# An antibody Fv against an actinomycete carrier domain-containing protein

The starting design is an antibody Fv that sits on a largely helical, acidic surface of a carrier domain-containing protein from Actinomycetes. All structures and binding outcomes here are computed, not measured.

Target: MTTSASRTLTDTDFAALLHGVGLDRRRGPESWSTTFADLDLDSLARVELASRIKGRLGVEVEDRVTADSTPAEVLDLVNDLAGARAGLA

Starting design: VH: QVQLVQSGAEVKKPGASVKVSCKGSGYTFTDHYYHWVRQAPGQRLEWIGEIYPEVLIIKYNQKFKGRVTLTVDISASTAYMELSSLRSEDTAVYYCARRDLAKPLKLDIWGQGTLVTVSS VL: DVVMTQSPLSLPVTPGEPASISCRSSQSVTTSFGVSYLNWYLQKPGQSPQLLIYGASNRASGVPDRFSGSGSGTDFTLKISRVEAEDVGVYYCMQRFQDPITFGQGTKVEIK

Binder residues are marked HC (heavy chain) or LC (light chain), and unmarked residues belong to the target. Numbering runs sequentially along each chain.

Target D76 and D80 lie at the centre of the site. LC R96 forms salt bridges with both, and LC Y37 hydrogen-bonds to D76. D80 also pairs with HC K59 and HC R99, hydrogen-bonds to HC Y33, and lies near the similarly charged HC E50.

From CDR-H3, HC L101 rests on R64 and L77, HC K103 pairs with E73, and HC P104 lies against E73 and D76. HC D31 pairs with R64, while CDR-H2 covers L81 and A84. In CDR-L1, LC S32 hydrogen-bonds to D11, and LC F33 nestles among D11, P29, W32, A72 and L75.

## HC L56->M and LC R96->Y

The predicted outcome of these edits is a greatly destabilized complex. HC L56 only grazes L88, whereas LC R96 bridges D76 and D80. A neutral tyrosine cannot replace those salt bridges, which may be why the variant has no reliable pose, although neither edit is tested alone.

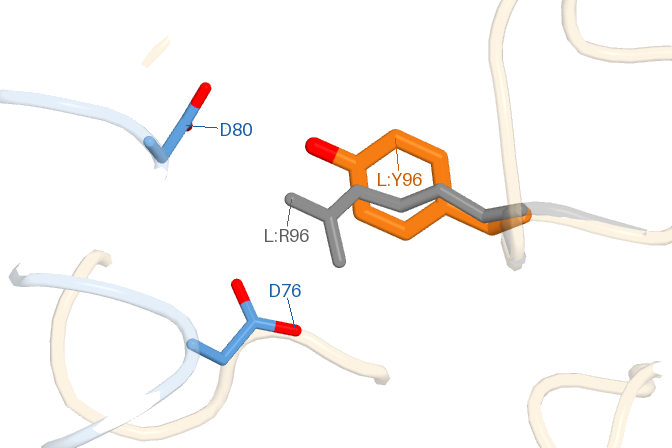
LC R96->Y laid onto the earlier pose, with the old side chain gray, the new one orange, and target D76 and D80 blue. The close-ups each come from a single predicted structure, whose polar contacts are dashed; the text counts only contacts that most of the models share.

## HC D31->S and HC I57->F

This pair appears inconsequential for predicted binding and is not kept. Serine gives up the salt bridge to R64, and phenylalanine lies against D80 and A84 where isoleucine covers L81 and A84. Either both positions are tolerant or the effects cancel.

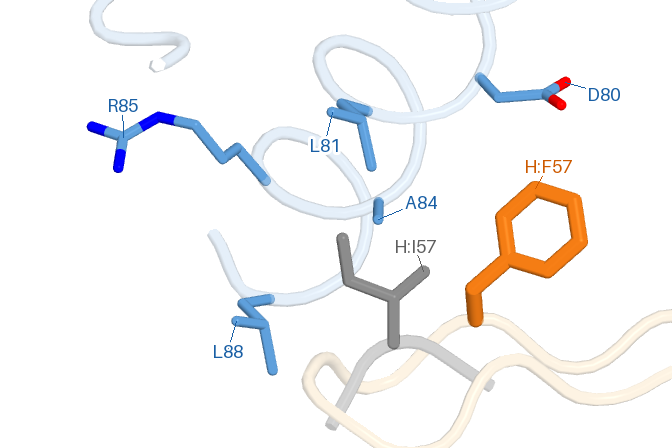
HC I57->F beside target D80, L81, A84, R85 and L88.

## HC I57->Y and LC S32->K

Swapped into the best design so far, these edits severely impair modelled binding. No dependable pose emerges. Tyrosine resembles the phenylalanine just tolerated near A84, so suspicion falls on the long lysine replacing a compact hydrogen bond to D11. The pairing leaves that unproven.

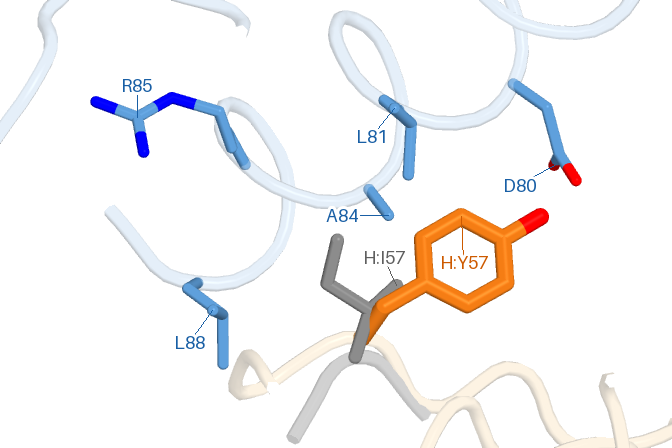
HC I57->Y laid onto the earlier pose, near target D80, L81 and A84.

## HC D31->W and HC K103->H

The computed outcome is a much less stable complex, with no clear placement of the Fv. Tryptophan removes the charge facing R64. Histidine, shorter than lysine and mostly neutral, is unlikely to preserve both the E73 salt bridge and HC K103's hydrogen bond to the D68 backbone. Either edit could contribute.

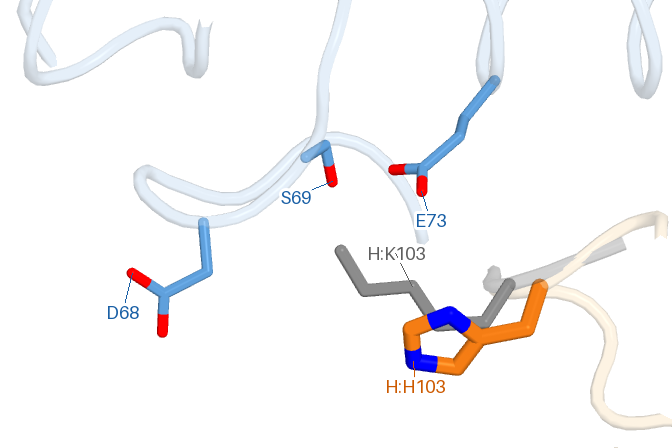
HC K103->H laid onto the earlier pose, with target D68, S69 and E73.

## HC P104->G

This edit appears highly detrimental to predicted binding. Proline presses against E73 and D76 and restricts the CDR-H3 backbone. Glycine offers neither surface nor stiffness, and the pose becomes uncertain, suggesting that the starting design depends on at least one of them.

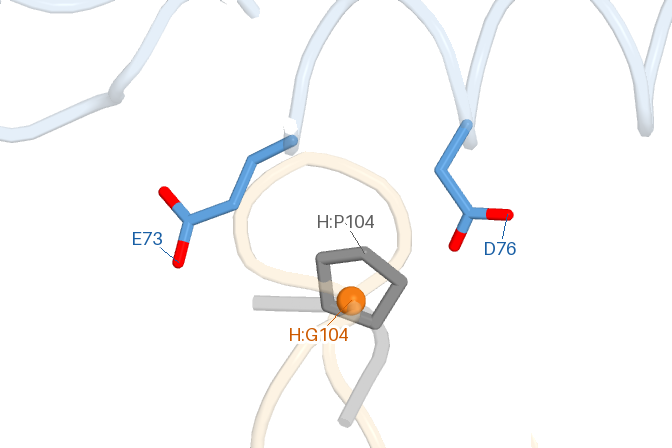
HC P104->G opposite target E73 and D76.

## HC P104->G and HC K106->R

Introduced into the best design so far, this pair sharply weakens predicted binding. HC K106 has no lasting contact with the target, and arginine there preserves the charge without restoring a settled pose. The loss of proline could account for the whole result.

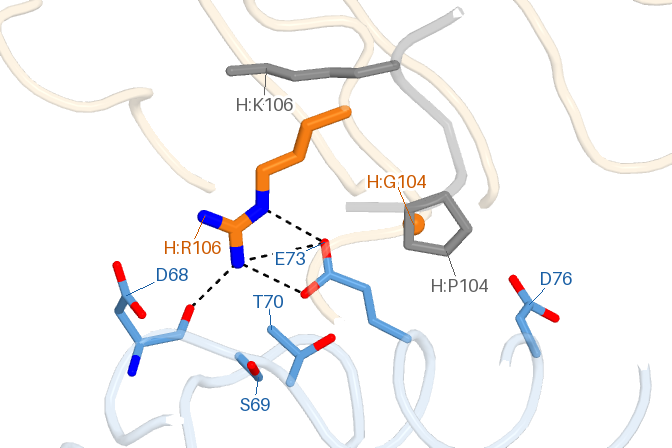
HC P104->G and HC K106->R with target D68, S69, T70, E73 and D76.

## HC D31->R and HC P104->G

Together these edits strongly destabilize the modelled complex, again leaving the pose unresolved. Arginine puts a positive charge where aspartate pairs with R64. Repulsion is plausible, but cannot be separated from the damage glycine already does in this background.

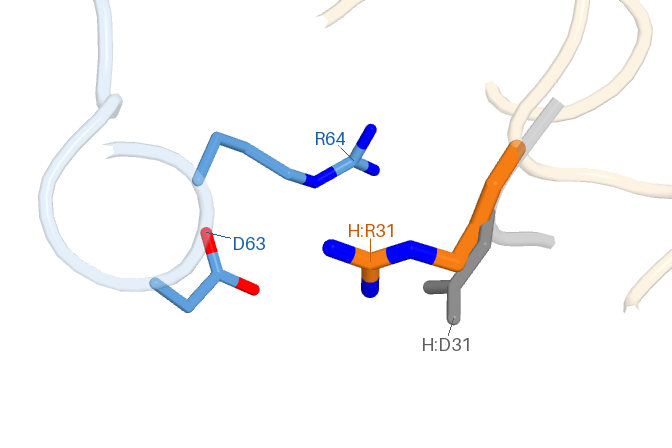
HC D31->R near target D63 and R64.

## HC K103->D

This edit appears very harmful to computed binding. Lysine lies along E73, pairs with its carboxylate and donates a hydrogen bond to the D68 backbone. Aspartate brings a short, negative side chain to that acidic patch, and no trustworthy pose remains. Along with the histidine variant, this suggests a need for reach and positive charge.

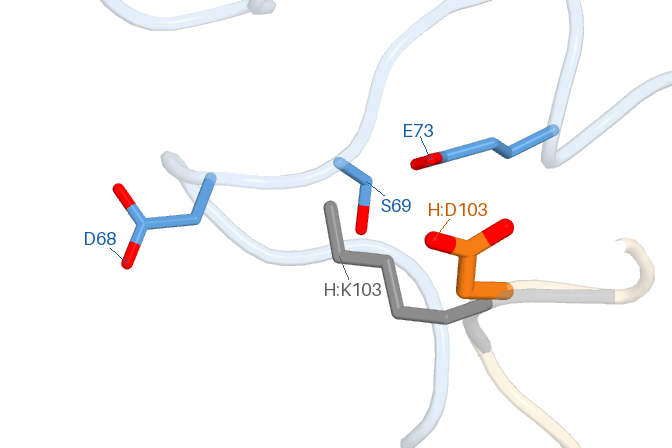
HC K103->D laid onto the earlier pose, with target D68, S69 and E73.

## HC I57->L and HC I58->T

Placed in the best design so far, these edits leave predicted binding about the same and are not kept. Leucine retains the contact with A84 but loses L81, while HC position 58 makes no consistent contact either way. The exact hydrophobic shape at HC position 57 seems to matter little.

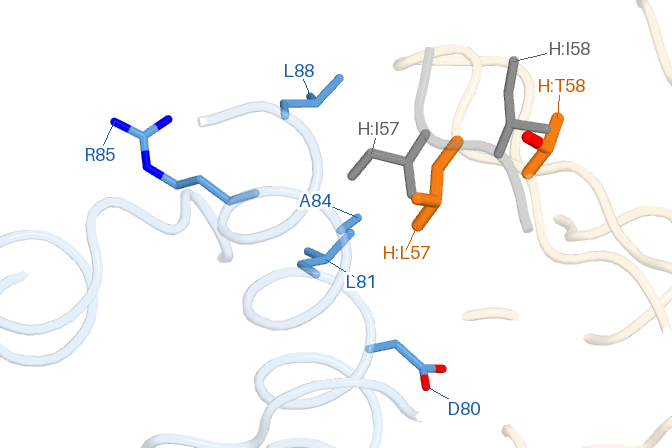
HC I57->L and HC I58->T near target D80, L81 and A84.

## HC D31->K and LC Y37->W

The expected outcome is a far less stable complex, for which no firm pose is found. Lysine sets a like charge opposite R64. Tryptophan adds bulk against D76 and removes the hydroxyl that hydrogen-bonds to it. Both are plausible costs, and their shares are unknown.

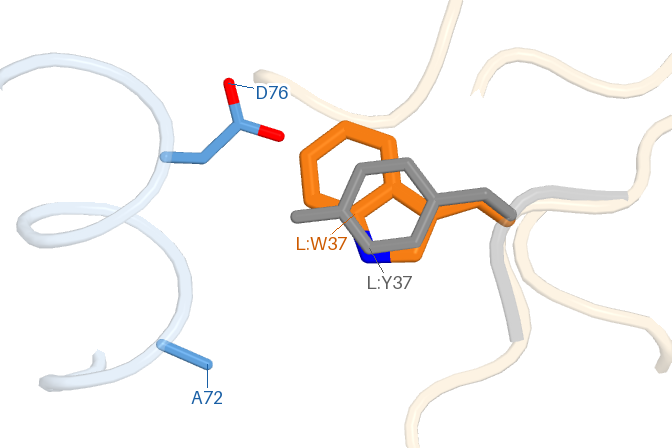
LC Y37->W laid onto the earlier pose, beside target A72 and D76.

## HC T30->I and HC L101->N

This pair appears strongly detrimental to modelled binding. HC T30 only brushes R64, whereas HC L101 fits against both R64 and L77. The variant cannot be placed reliably, perhaps because polar asparagine suits that packing poorly, though isoleucine may contribute.

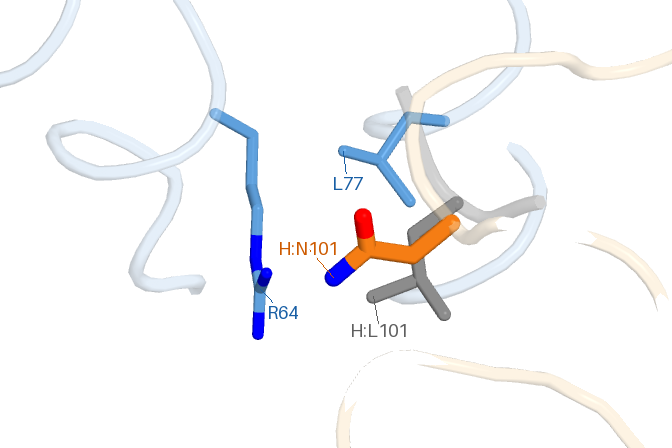
HC L101->N laid onto the earlier pose, with target R64 and L77.

## HC Y52->L and LC F33->Y

Swapped into the best design so far, still the starting design, these edits boost predicted binding, and both are carried forward. Leucine touches L81 more lightly than the tyrosine it replaces. LC Y33 keeps the ring against D11, P29, W32, A72 and L75, with no new hydrogen bond evident. The contacts do not explain the gain, and neither edit can be credited alone.

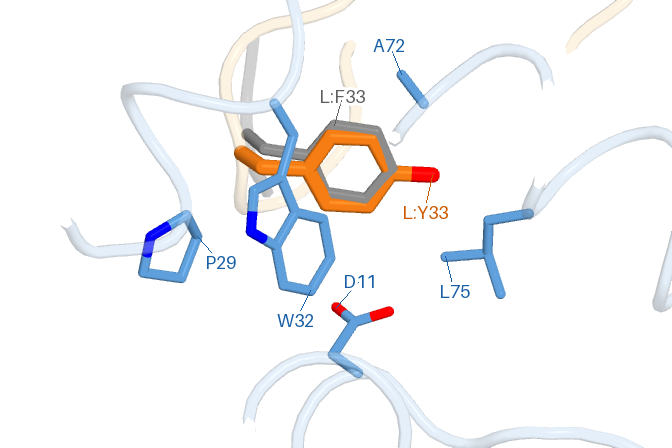
LC F33->Y among target D11, P29, W32, A72 and L75.

## HC P104->G in the HC L52, LC Y33 background

The predicted outcome this time is essentially unchanged stability, and proline stays. Glycine loses the contact with E73 and only skims D76, but neighbouring HC K103 gains packing against D68. That may compensate, or the two retained edits may make the interface more forgiving. The need for proline seems to depend on the surrounding sequence.

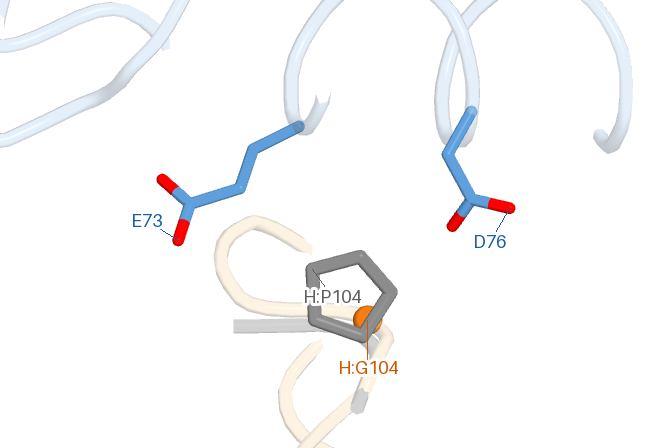
HC P104->G beside target E73 and D76.

## HC E50->R

This edit appears beneficial to predicted binding and is carried forward. Glutamate sits close to the negative D80, while arginine makes no persistent target contact. Relief of repulsion is therefore a likely explanation in this pose. The gain comes even though HC K59 loses its salt bridge to D80.

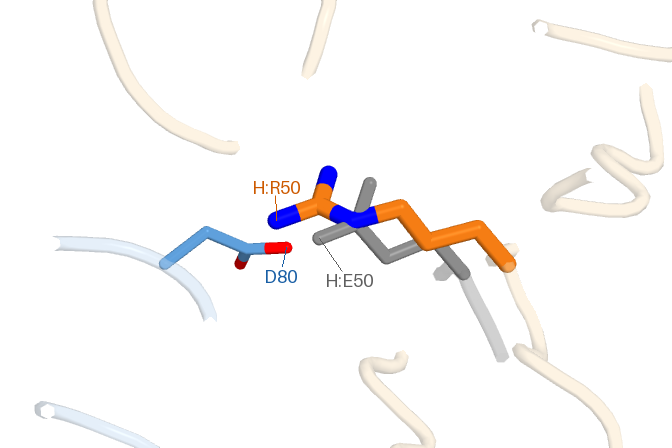
HC E50->R near target D80.

## HC Y33->I and HC R50->E

Applied to the best design so far, these edits strengthen computed binding, and both are kept. Isoleucine gives up tyrosine's hydrogen bond and most of its contact with D80, and the pose shifts. The restored HC E50 is again near D80 but now forms a salt bridge with R85, which may offset the repulsion. The HC T30 backbone gains a hydrogen bond to R64, HC L52 settles onto L81, and HC I57 trades A84 for G83.

This variant differs from the earlier best design carrying HC E50, HC L52 and LC Y33 only by HC Y33->I, suggesting that the smaller side chain permits the new fit.

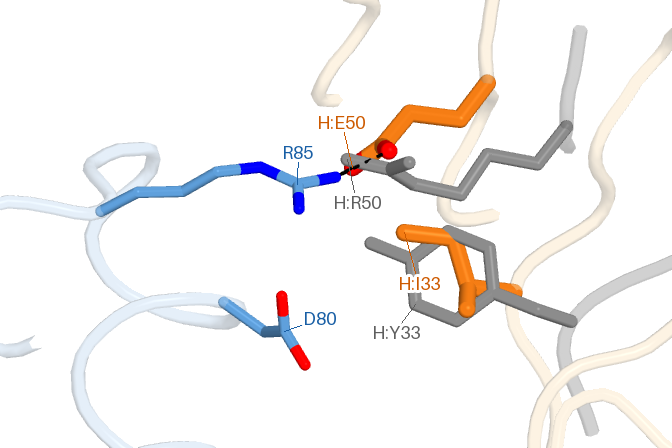
HC Y33->I and HC R50->E with target D80 and R85.

## The final design: HC Y33->I, HC Y52->L and LC F33->Y

The last variant is the best overall: VH: QVQLVQSGAEVKKPGASVKVSCKGSGYTFTDHIYHWVRQAPGQRLEWIGEILPEVLIIKYNQKFKGRVTLTVDISASTAYMELSSLRSEDTAVYYCARRDLAKPLKLDIWGQGTLVTVSS VL: DVVMTQSPLSLPVTPGEPASISCRSSQSVTTSYGVSYLNWYLQKPGQSPQLLIYGASNRASGVPDRFSGSGSGTDFTLKISRVEAEDVGVYYCMQRFQDPITFGQGTKVEIK

It is predicted to bind far better than the start, with a confidently modelled interface. LC R96 now pairs with D76 and HC R99 with D80. Target R85 forms salt bridges with HC E50 and LC D99, although it also lies near the positive HC K59, HC R99 and LC R96. LC Y37 and LC F97 rest against L88.

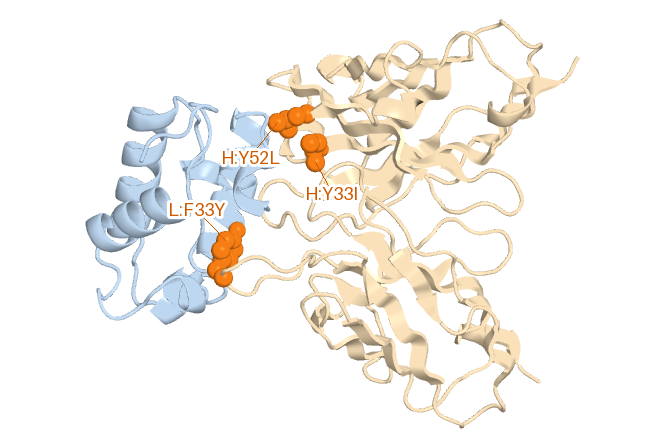
The whole final complex, with the target pale blue, the binder pale orange and side chains that differ from the start as orange spheres.

## What this target wants from a binder

The predictions favor long, positive side chains along the acidic helix: HC K103 at E73, LC R96 at D76 and HC R99 at D80. Of these, only HC K103 is probed alone, and HC R99 is never varied. Around them, the favored designs keep hydrogen-bonding groups at LC S32 and LC Y37, an aromatic ring at LC position 33, and hydrophobic packing from HC L101.

The best modelled fit combines aliphatic HC I33 and HC L52 with LC Y33. An acid at HC position 50 seems costly beside D80 alone but acceptable once it reaches R85. HC position 57 appears to accept several hydrophobic shapes, and proline is the safer choice at HC position 104 because glycine is tolerated in only one of two backgrounds.

The predictions argue most directly against an acid at HC position 103. On the weaker evidence of paired edits, they also discourage removing the charge of LC R96, enlarging LC S32 or LC Y37, making HC L101 polar, and placing a positive charge opposite target R64.